User: The target is a CENP-V/GFA domain-containing protein: MAPYEGQCHCGQTAWTVEIPEEKHILCHCGACKILGGGEFTLNQVIPKSNFKLTKGDLKVYTYKGDSGNSVDCYMCPNCGASPYHHQHVMGPDTIVIRTGLLKGSDKWGKPAAEIFDKLRPSWLPQTGDASFPAAPPS

The starting minibinder is: GKISFREFLALLQAAIFALAMAVDNIRELSPRELRRISRREERFQRRVERMSRSISEDEEFLRRARMYARTMRRLMRFVRRFIRERERRRHQ

Backbone model:
């Protein structure tokens, strides 16, 4: 598999990821909205070893999830673009990358899944194939 | 229907992420919603285990499936704990 490249807005931070498919997982949870600054984020779950920082550094912001476990959010220390986060409830070797930051990802197909659909704004139609969202019964 | 192993892996990723987000954002979910999620994920986990036994010897995809299965089991322990705690509080 050829790696995919990401870069922050200011150019100081760059990375690569190895992923199995060109698919987004779309999340509407409250944390995603606040940390991403939009109504959703686009993601994949990958092994930490498949992520490589290729330029610059990452700053970490850590908070406690409702489980009491830490969530580490990694970002460019200058411009704030965030390539991934690590939820400790997933174990030490599993991370969530922001696929929306990968070069060419705007050309990928519609999201494979849409999660936390209960928090999707009413003006936004369902976009991803439903699989296992924390979806409301509607 | 027929789905490829790659399609199945994408669904497994989504299930894991959905569950992780539920666990760390539990205040946004009712006990009923959490139980519904838990039952869906348990059914999906059993399907994963059956499929991983019948899938070919592609080592990379098998390694990822095993990692995702371990992650799902870890997350389900948290979910079951939260459900028990909420049921105990409701009966008090």
């Amino acid at each position: 598999m050829a790696p995919y490249e990401g870069q922050c807005h200011c150019g100081q931070t760059a990375w690569t990821v190895e992923i199995p498919e060109e698919k987004h997982i779309l999340c509407h949870c409250g944390a995603c909205k606040i940390l991403g600054g939009g109504e959703f984020t686009l993601n994949q779950v990958i092994p930490k070893s498949n992520f490589k920082l290729t330029k610059g550094d990452l700053k970490v912001y850590t908070y406690k999830g409702d489980s009491g476990n830490s969530v580490d959010c990694y970002m460019c220390p200058n411009c704030g673009a965030s390539p991934y986060h690590h939820q400790h409830v997933m174990g030490p070797d599993t991370i969530v990358i922001r696929t929306g930051l990968l070069k060419g990802s705007d050309k990928w197909g519609k999201p494979a899944a849409e999660i936390f659909d209960k928090l999707r704004p009413s003006w936004l139609p369902q976009t991803g194939d439903a699989s296992f969202p924390a979806a409301p019964p509607s | 229907g027929k789905i490829s192993f790659r399609e199945f892996l994408a669904l497994l990723q989504a299930a894991i992420f959905a569950l992780a987000m539920a666990v760390d954002n539990i205040r946004e979910l009712s006990p009923r919603e959490l139980r519904r999620i838990s039952r869906r994920e348990e059914r999906f986990q059993r399907r994963v285990e059956r499929m991983s036994r019948s899938i070919s010897e592609d080592e990379e995809f098998l390694r990822r499936a095993r990692m995702y299965a371990r992650t799902m089991r870890r997350l389900m322990r948290f979910v079951r704990r939260f459900i028990r705690e909420r049921e105990r509080r409701r009966h008090q």

How does it sit?

Expert: The binder's first helix lays Phe17 among target Ile25, Val45, Val96 and Ile115. Binder Asp24 and the following loop meet target Asp66, the second helix reaches target Lys118, and the third covers target Pro47, Val89 and Met90. All structures and outcomes here are computed, not measured, with effects drawn from comparing predicted interfaces.

User: With that as the baseline, is binding diminished in the A20Y, E41W, R64Y mutant?

Expert: No, predicted binding is undiminished. Binder Tyr64 keeps arginine's contact with target Pro47 and hydrogen-bonds to Asn50, while Trp41 reaches target Pro136. Tyr20 lacks alanine's backbone bond to target Gln87, so gains and losses may cancel. The baseline stays.

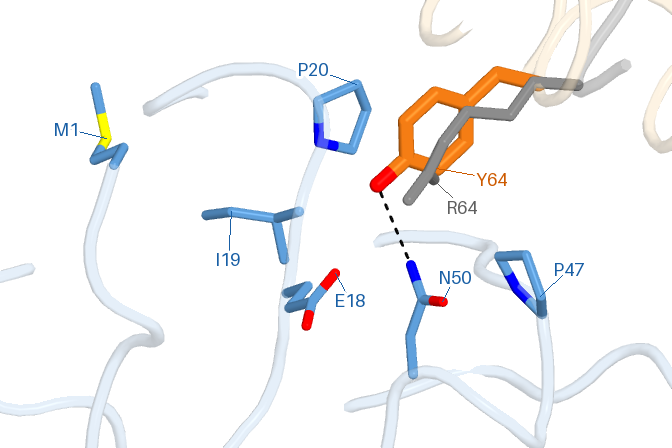
R64Y near target Pro47 and Asn50, with the old side chain gray, the new orange and target residues blue. Each close-up shows one of several predicted models, with close polar atoms joined by dashes; the text goes by what most predictions agree on, which may be fewer bonds.

User: How would you describe the impact of A14D, F17L and I37M?

Expert: Negligible, most likely. The smaller binder Leu17 loses target Cys27 and Ile115, but Asp14 adds a salt bridge to target Lys23, possibly compensating. Met37 trades target Ala134 for Pro133.

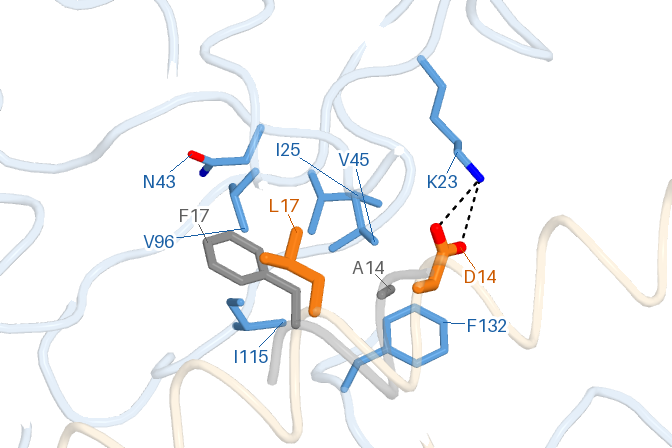
F17L and A14D near target Lys23, Ile25 and Val45.

User: With E7R, F44L and F61Y, does the binder become less sticky?

Expert: No, it is modelled as about equally sticky. Binder Tyr61 hydrogen-bonds to target Pro20 and Glu21, where phenylalanine hardly reached, but binder Arg6 lets go of both. Arg7 and Leu44 find no lasting partner.

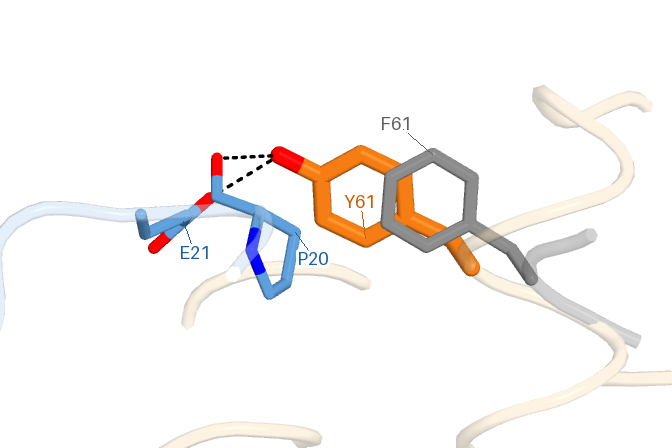
F61Y beside target Pro20 and Glu21.

User: Do R27F, E41Q and T71E reduce binding?

Expert: Yes, predicted binding falls. Binder Phe27 cannot keep arginine's salt bridge to target Asp66. Glu71 loses threonine's hydrogen bond to target Thr94 and its fit against Met90, a greasy neighbour that may disfavour charge. Gln41 remains peripheral.

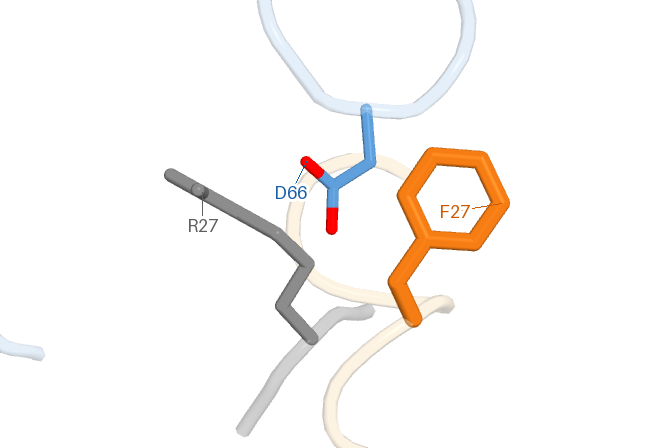
R27F beside target Asp66.

User: Is binding diminished with R6K, A18V and R36Y?

Expert: No, it is expected to hold. Binder Val18 touches target Ile115 and Phe132, as alanine did, and Lys6 drops a bond to target Pro20. Tyr36 newly lies along target Pro133 to Pro136, without net benefit.

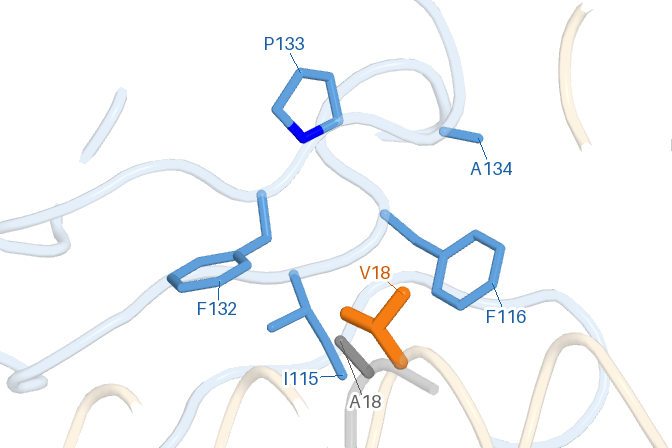
A18V near target Ile115 and Phe132.

User: What is the impact of F17L, D24Y and I26Y?

Expert: Negative, most likely. Binder Tyr24 reaches further, to target Val71, but sacrifices aspartate's hydrogen bonds to Ser67 and Gln87. Tyr26 loses a backbone bond to target Asp66. Since F17L was tolerated earlier, I suspect the disturbed polar contacts.

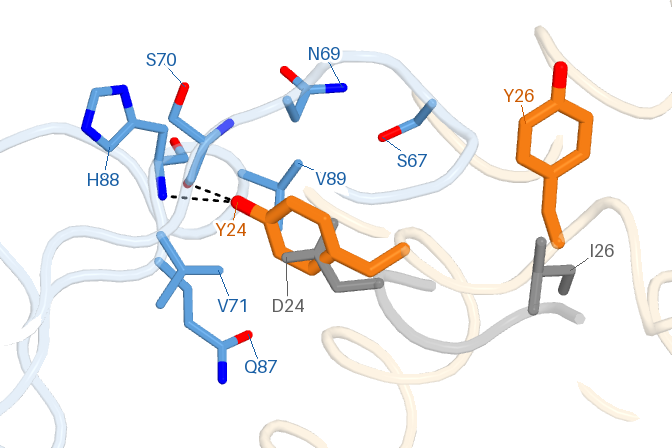
D24Y and I26Y near target Ser67, Val71 and Gln87.

User: Do A14I, F17I, R27V and E28H make it less sticky?

Expert: Yes, far less sticky in the prediction. Binder Ile14 gains target Ala113, but the branched Ile17 misses target Cys27, Asn43 and Val96. Val27 and His28 lose their backbone bonds to target Asp66 and Lys118. Pocket and loop both loosen, and either could be responsible.

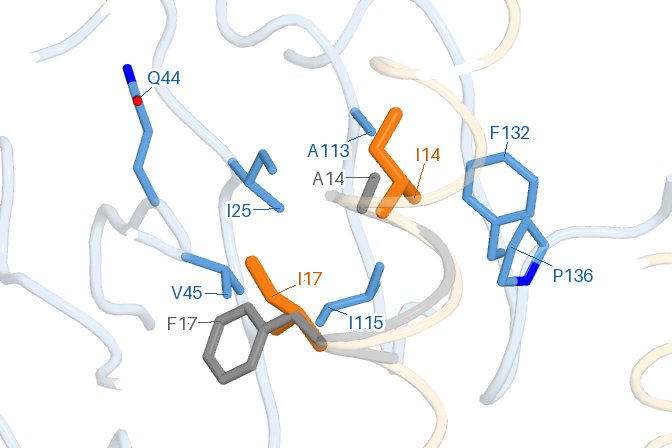
F17I and A14I near target Ile25, Val45 and Ile115.

User: Do A10S, F17W, L75D and F82L reduce binding?

Expert: Yes, predicted binding drops sharply. Binder Trp17 keeps most pocket contacts, and Ser10 gains a hydrogen bond to target Glu21. However, Asp75 withdraws from target Val89, and Leu82 from Ser67. Putting a charge where leucine covered a hydrophobic surface may be costly, as may tryptophan's bulk.

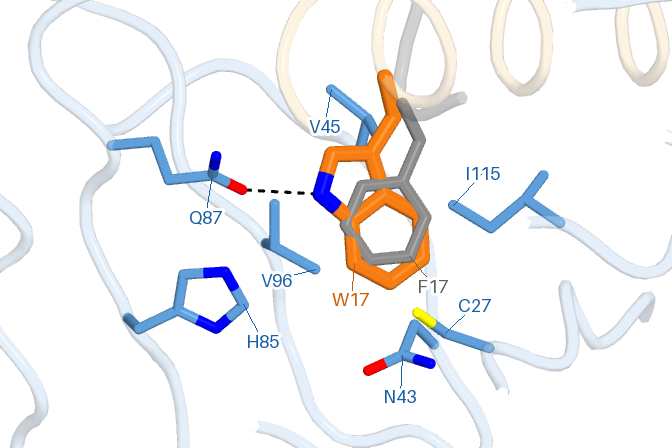
F17W among target Val45, Gln87, Val96 and Ile115.

User: Is binding diminished with E28D, E33Y and I37V?

Expert: No, computed binding is about the same. Binder positions 28 and 33 lose their backbone bond and salt bridge to target Lys118, and Val37 leaves target Ala134. These contacts appear dispensable here.

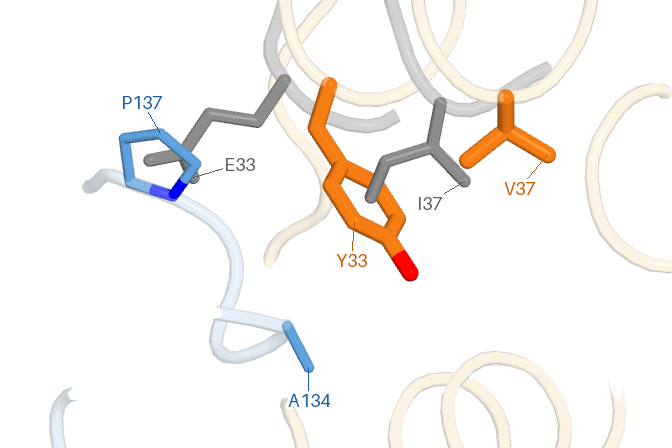
E33Y and I37V near target Ala134 and Pro137, with the old binder laid onto the new pose.

User: How would you describe F17N, E28Q, F44V and R74H?

Expert: Negative, most likely. Of phenylalanine's partners, binder Asn17 retains only target Val45 and Ile115, and a small polar group probably suits this oily pocket poorly. His74 swaps packing on target Met90 for a bond to Val89's backbone. Gln28 still holds target Lys118, and Val44 stays clear.

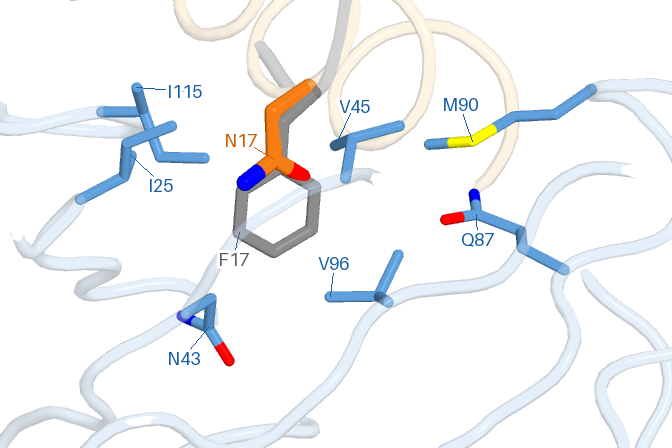
F17N among target Ile25, Val45, Val96 and Ile115.

User: Is it less sticky with N25Y, R40K, M67F and R74Q?

Expert: Yes, less sticky, by prediction. Binder Tyr25 settles on target Phe116, Lys40 reaches target Pro137, and Phe67 extends from target Pro47 to Ile46 and Thr94. Gln74 loses target Gly91, and binder Ala20's bond to target Gln87 disappears. These contacts give no clear explanation.

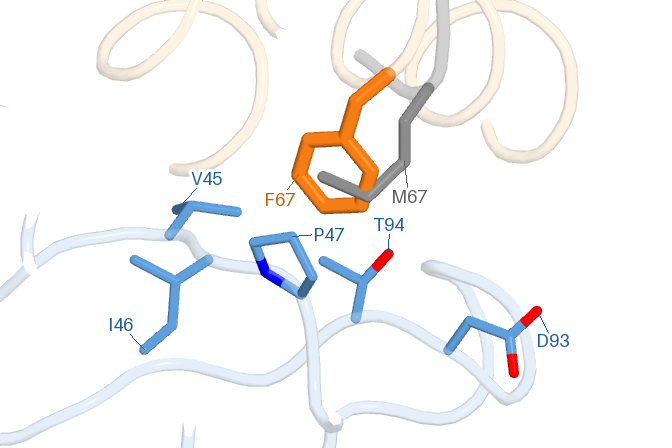
M67F near target Ile46, Pro47 and Thr94.

User: Do A14W, D24R and L29D reduce binding?

Expert: Yes, the predicted reduction is large. Binder Trp14 spreads onto target Ala112 and Ala113, and Asp29 has no partner. Arg24 turns toward target Ala31 and His85, abandoning aspartate's bonds to Asp66, Ser67 and Gln87. As with tyrosine, a long side chain at 24 seems to unseat the loop.

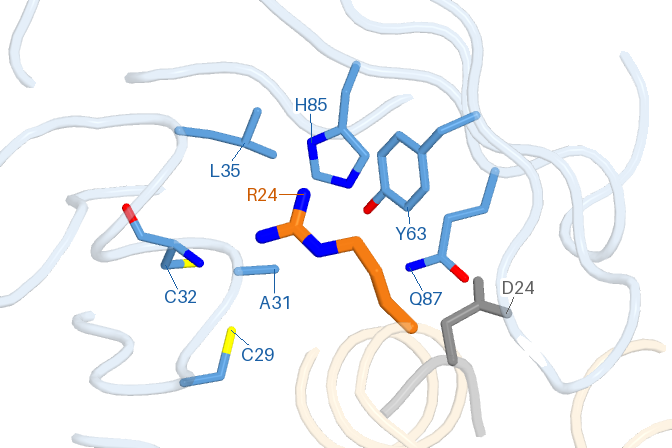
D24R near target Ala31, His85 and Gln87.

User: Is binding diminished with A10T, R27D and R40E?

Expert: No, predicted binding is enhanced, and this becomes the baseline. Binder Thr10 hydrogen-bonds to target Glu21 and touches Lys23, where alanine had no partner. Asp27 keeps the backbone bond to target Asp66 but replaces a salt bridge with like charges, so that bridge appears unnecessary. Glu40 stays off the target. No change can be credited alone.

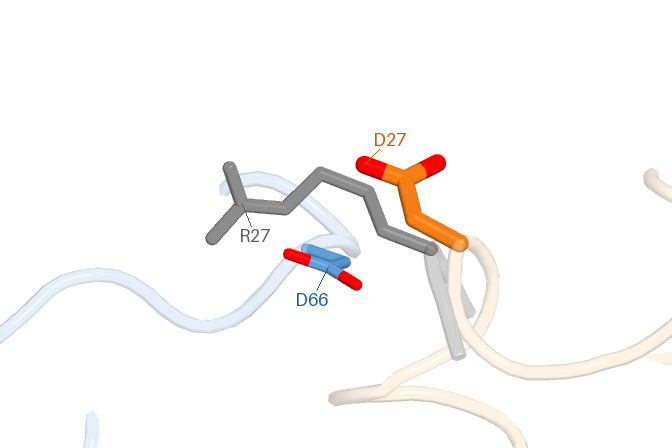
R27D beside target Asp66.

User: What is the impact of L9Q, A15V and L75N?

Expert: Negligible, most likely, so the baseline stays. Binder Val15 leans more on target Phe132, and Gln9 remains marginal. Asn75 exchanges packing on target Val89 for a bond to its backbone, suggesting that a neutral polar group is tolerable here.

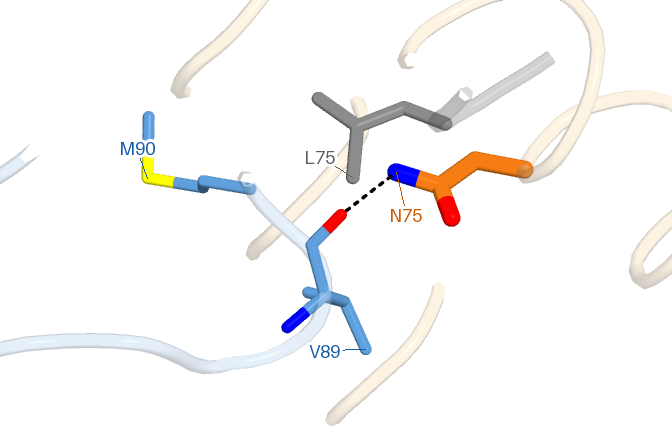
L75N beside target Val89 and Met90.

User: Do A14I, A22Y, V23I and F82L make it less sticky?

Expert: No, it is predicted to be stickier, and this is the new baseline. Binder Ile14 extends from target Ile25 to Ala112, Ala113 and Ala134. Tyr22 rests on target Phe116, which alanine only grazed. Ile23 and Leu82 still meet target Val89 and Ser67, respectively. Fuller hydrophobic coverage plausibly helps, though A14I and F82L each also appeared in a much poorer mutant.

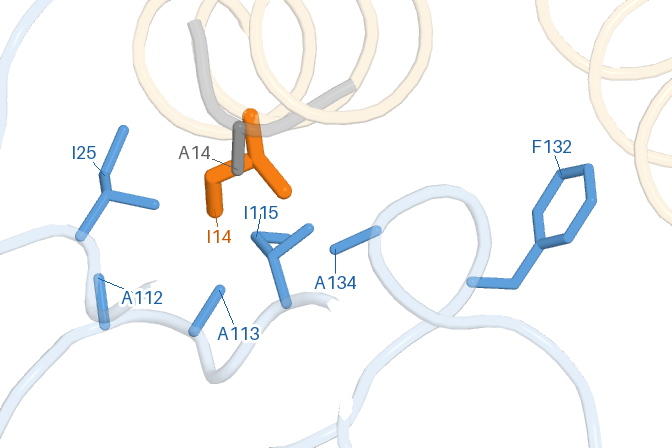
A14I near target Ile25, Ala112, Ala113 and Ala134.

User: Do A20Y, D27N, I37V and L82H reduce binding?

Expert: Yes, modelled binding falls steeply. Binder Tyr20 and Asn27 lose backbone bonds to target Gln87 and Asp66, respectively. His82 leaves target Ser67, while Val37 gains target Ala134. A20Y and I37V were tolerated in earlier combinations, casting suspicion on 27 and 82.

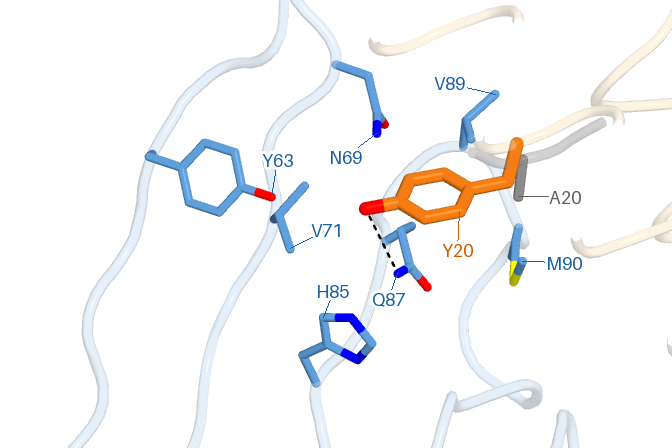
A20Y near target Gln87, Val89 and Met90.

User: Is binding diminished with E42R, F44L and Y68F?

Expert: Yes, greatly diminished in the prediction. Without its hydroxyl, binder Phe68 cannot hydrogen-bond to target Val45's backbone, a plausible cause. But Leu44 also shifts from target Phe132 to Pro136, and Arg42, though away from the target, could disturb the binder itself.

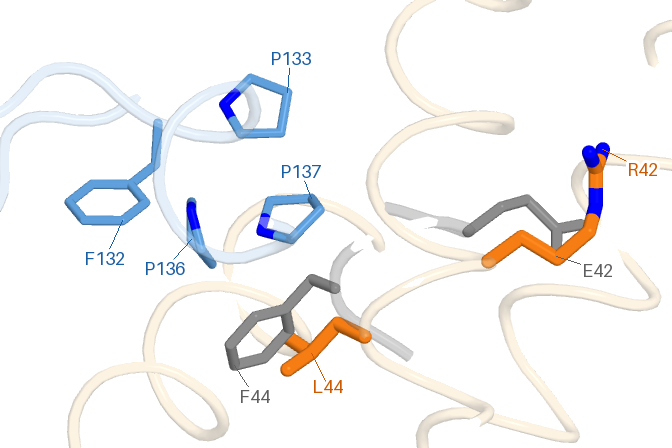
F44L and E42R, with target Phe132 and Pro136.

User: How would you describe M21Q, R36I and F61Y?

Expert: Negligible, most likely. Binder Gln21 gives up target Cys29 but hydrogen-bonds to Gln87. Tyr61 adds a bond to target Pro20's backbone, and position 36 remains unengaged. The baseline stays.

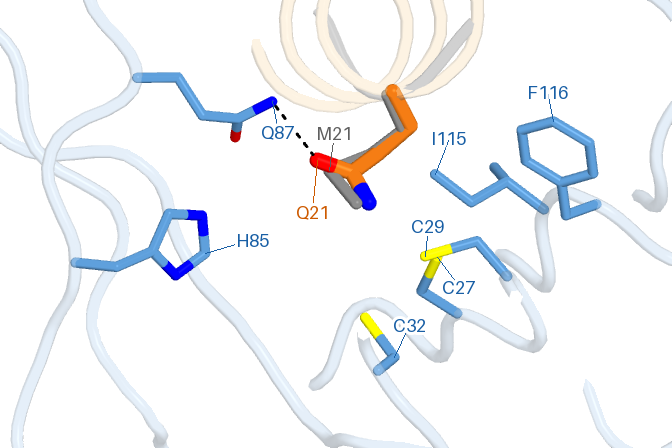
M21Q near target Cys29, Gln87 and Phe116.

User: Which design is best overall?

Expert: The one carrying A10T, R27D and R40E plus A14I, A22Y, V23I and F82L, which has a confidently predicted interface: GKISFREFLTLLQIAIFALAMYIDNIDELSPRELRRISREEERFQRRVERMSRSISEDEEFLRRARMYARTMRRLMRFVRRLIRERERRRHQ

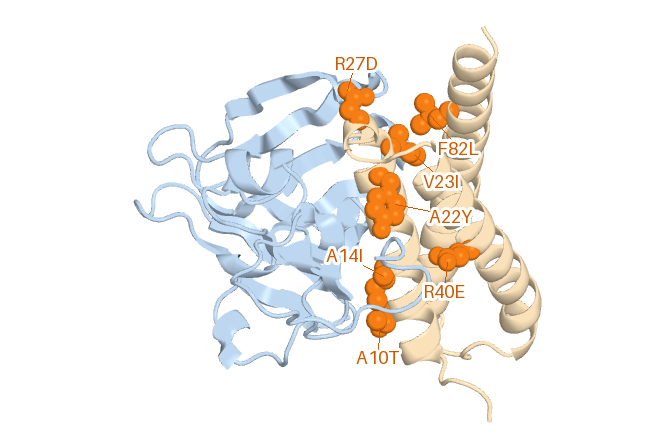
The final complex, target pale blue and binder pale orange, with side chains differing from the start as orange spheres.

User: What does this target want from a binder?

Expert: The predictions favor a hydrophobic group at binder position 17, preferably phenylalanine, against target Ile25, Val45, Val96 and Ile115. Around it, binder Ile14 and Tyr22 cover the target's Ala113 and Phe116 surfaces. They also favor compact binder Asp24 bonding to target Gln87, a loop whose backbone holds target Asp66, and binder Tyr68 and Thr71 bonding to target Val45 and Thr94.

They lean against bulk at binder position 24, asparagine at 17, and negative charge at 71 or 75, near target Val89 and Met90. Extra contacts at the rim often bring no predicted gain. Because the changes came in groups, each preference remains an inference.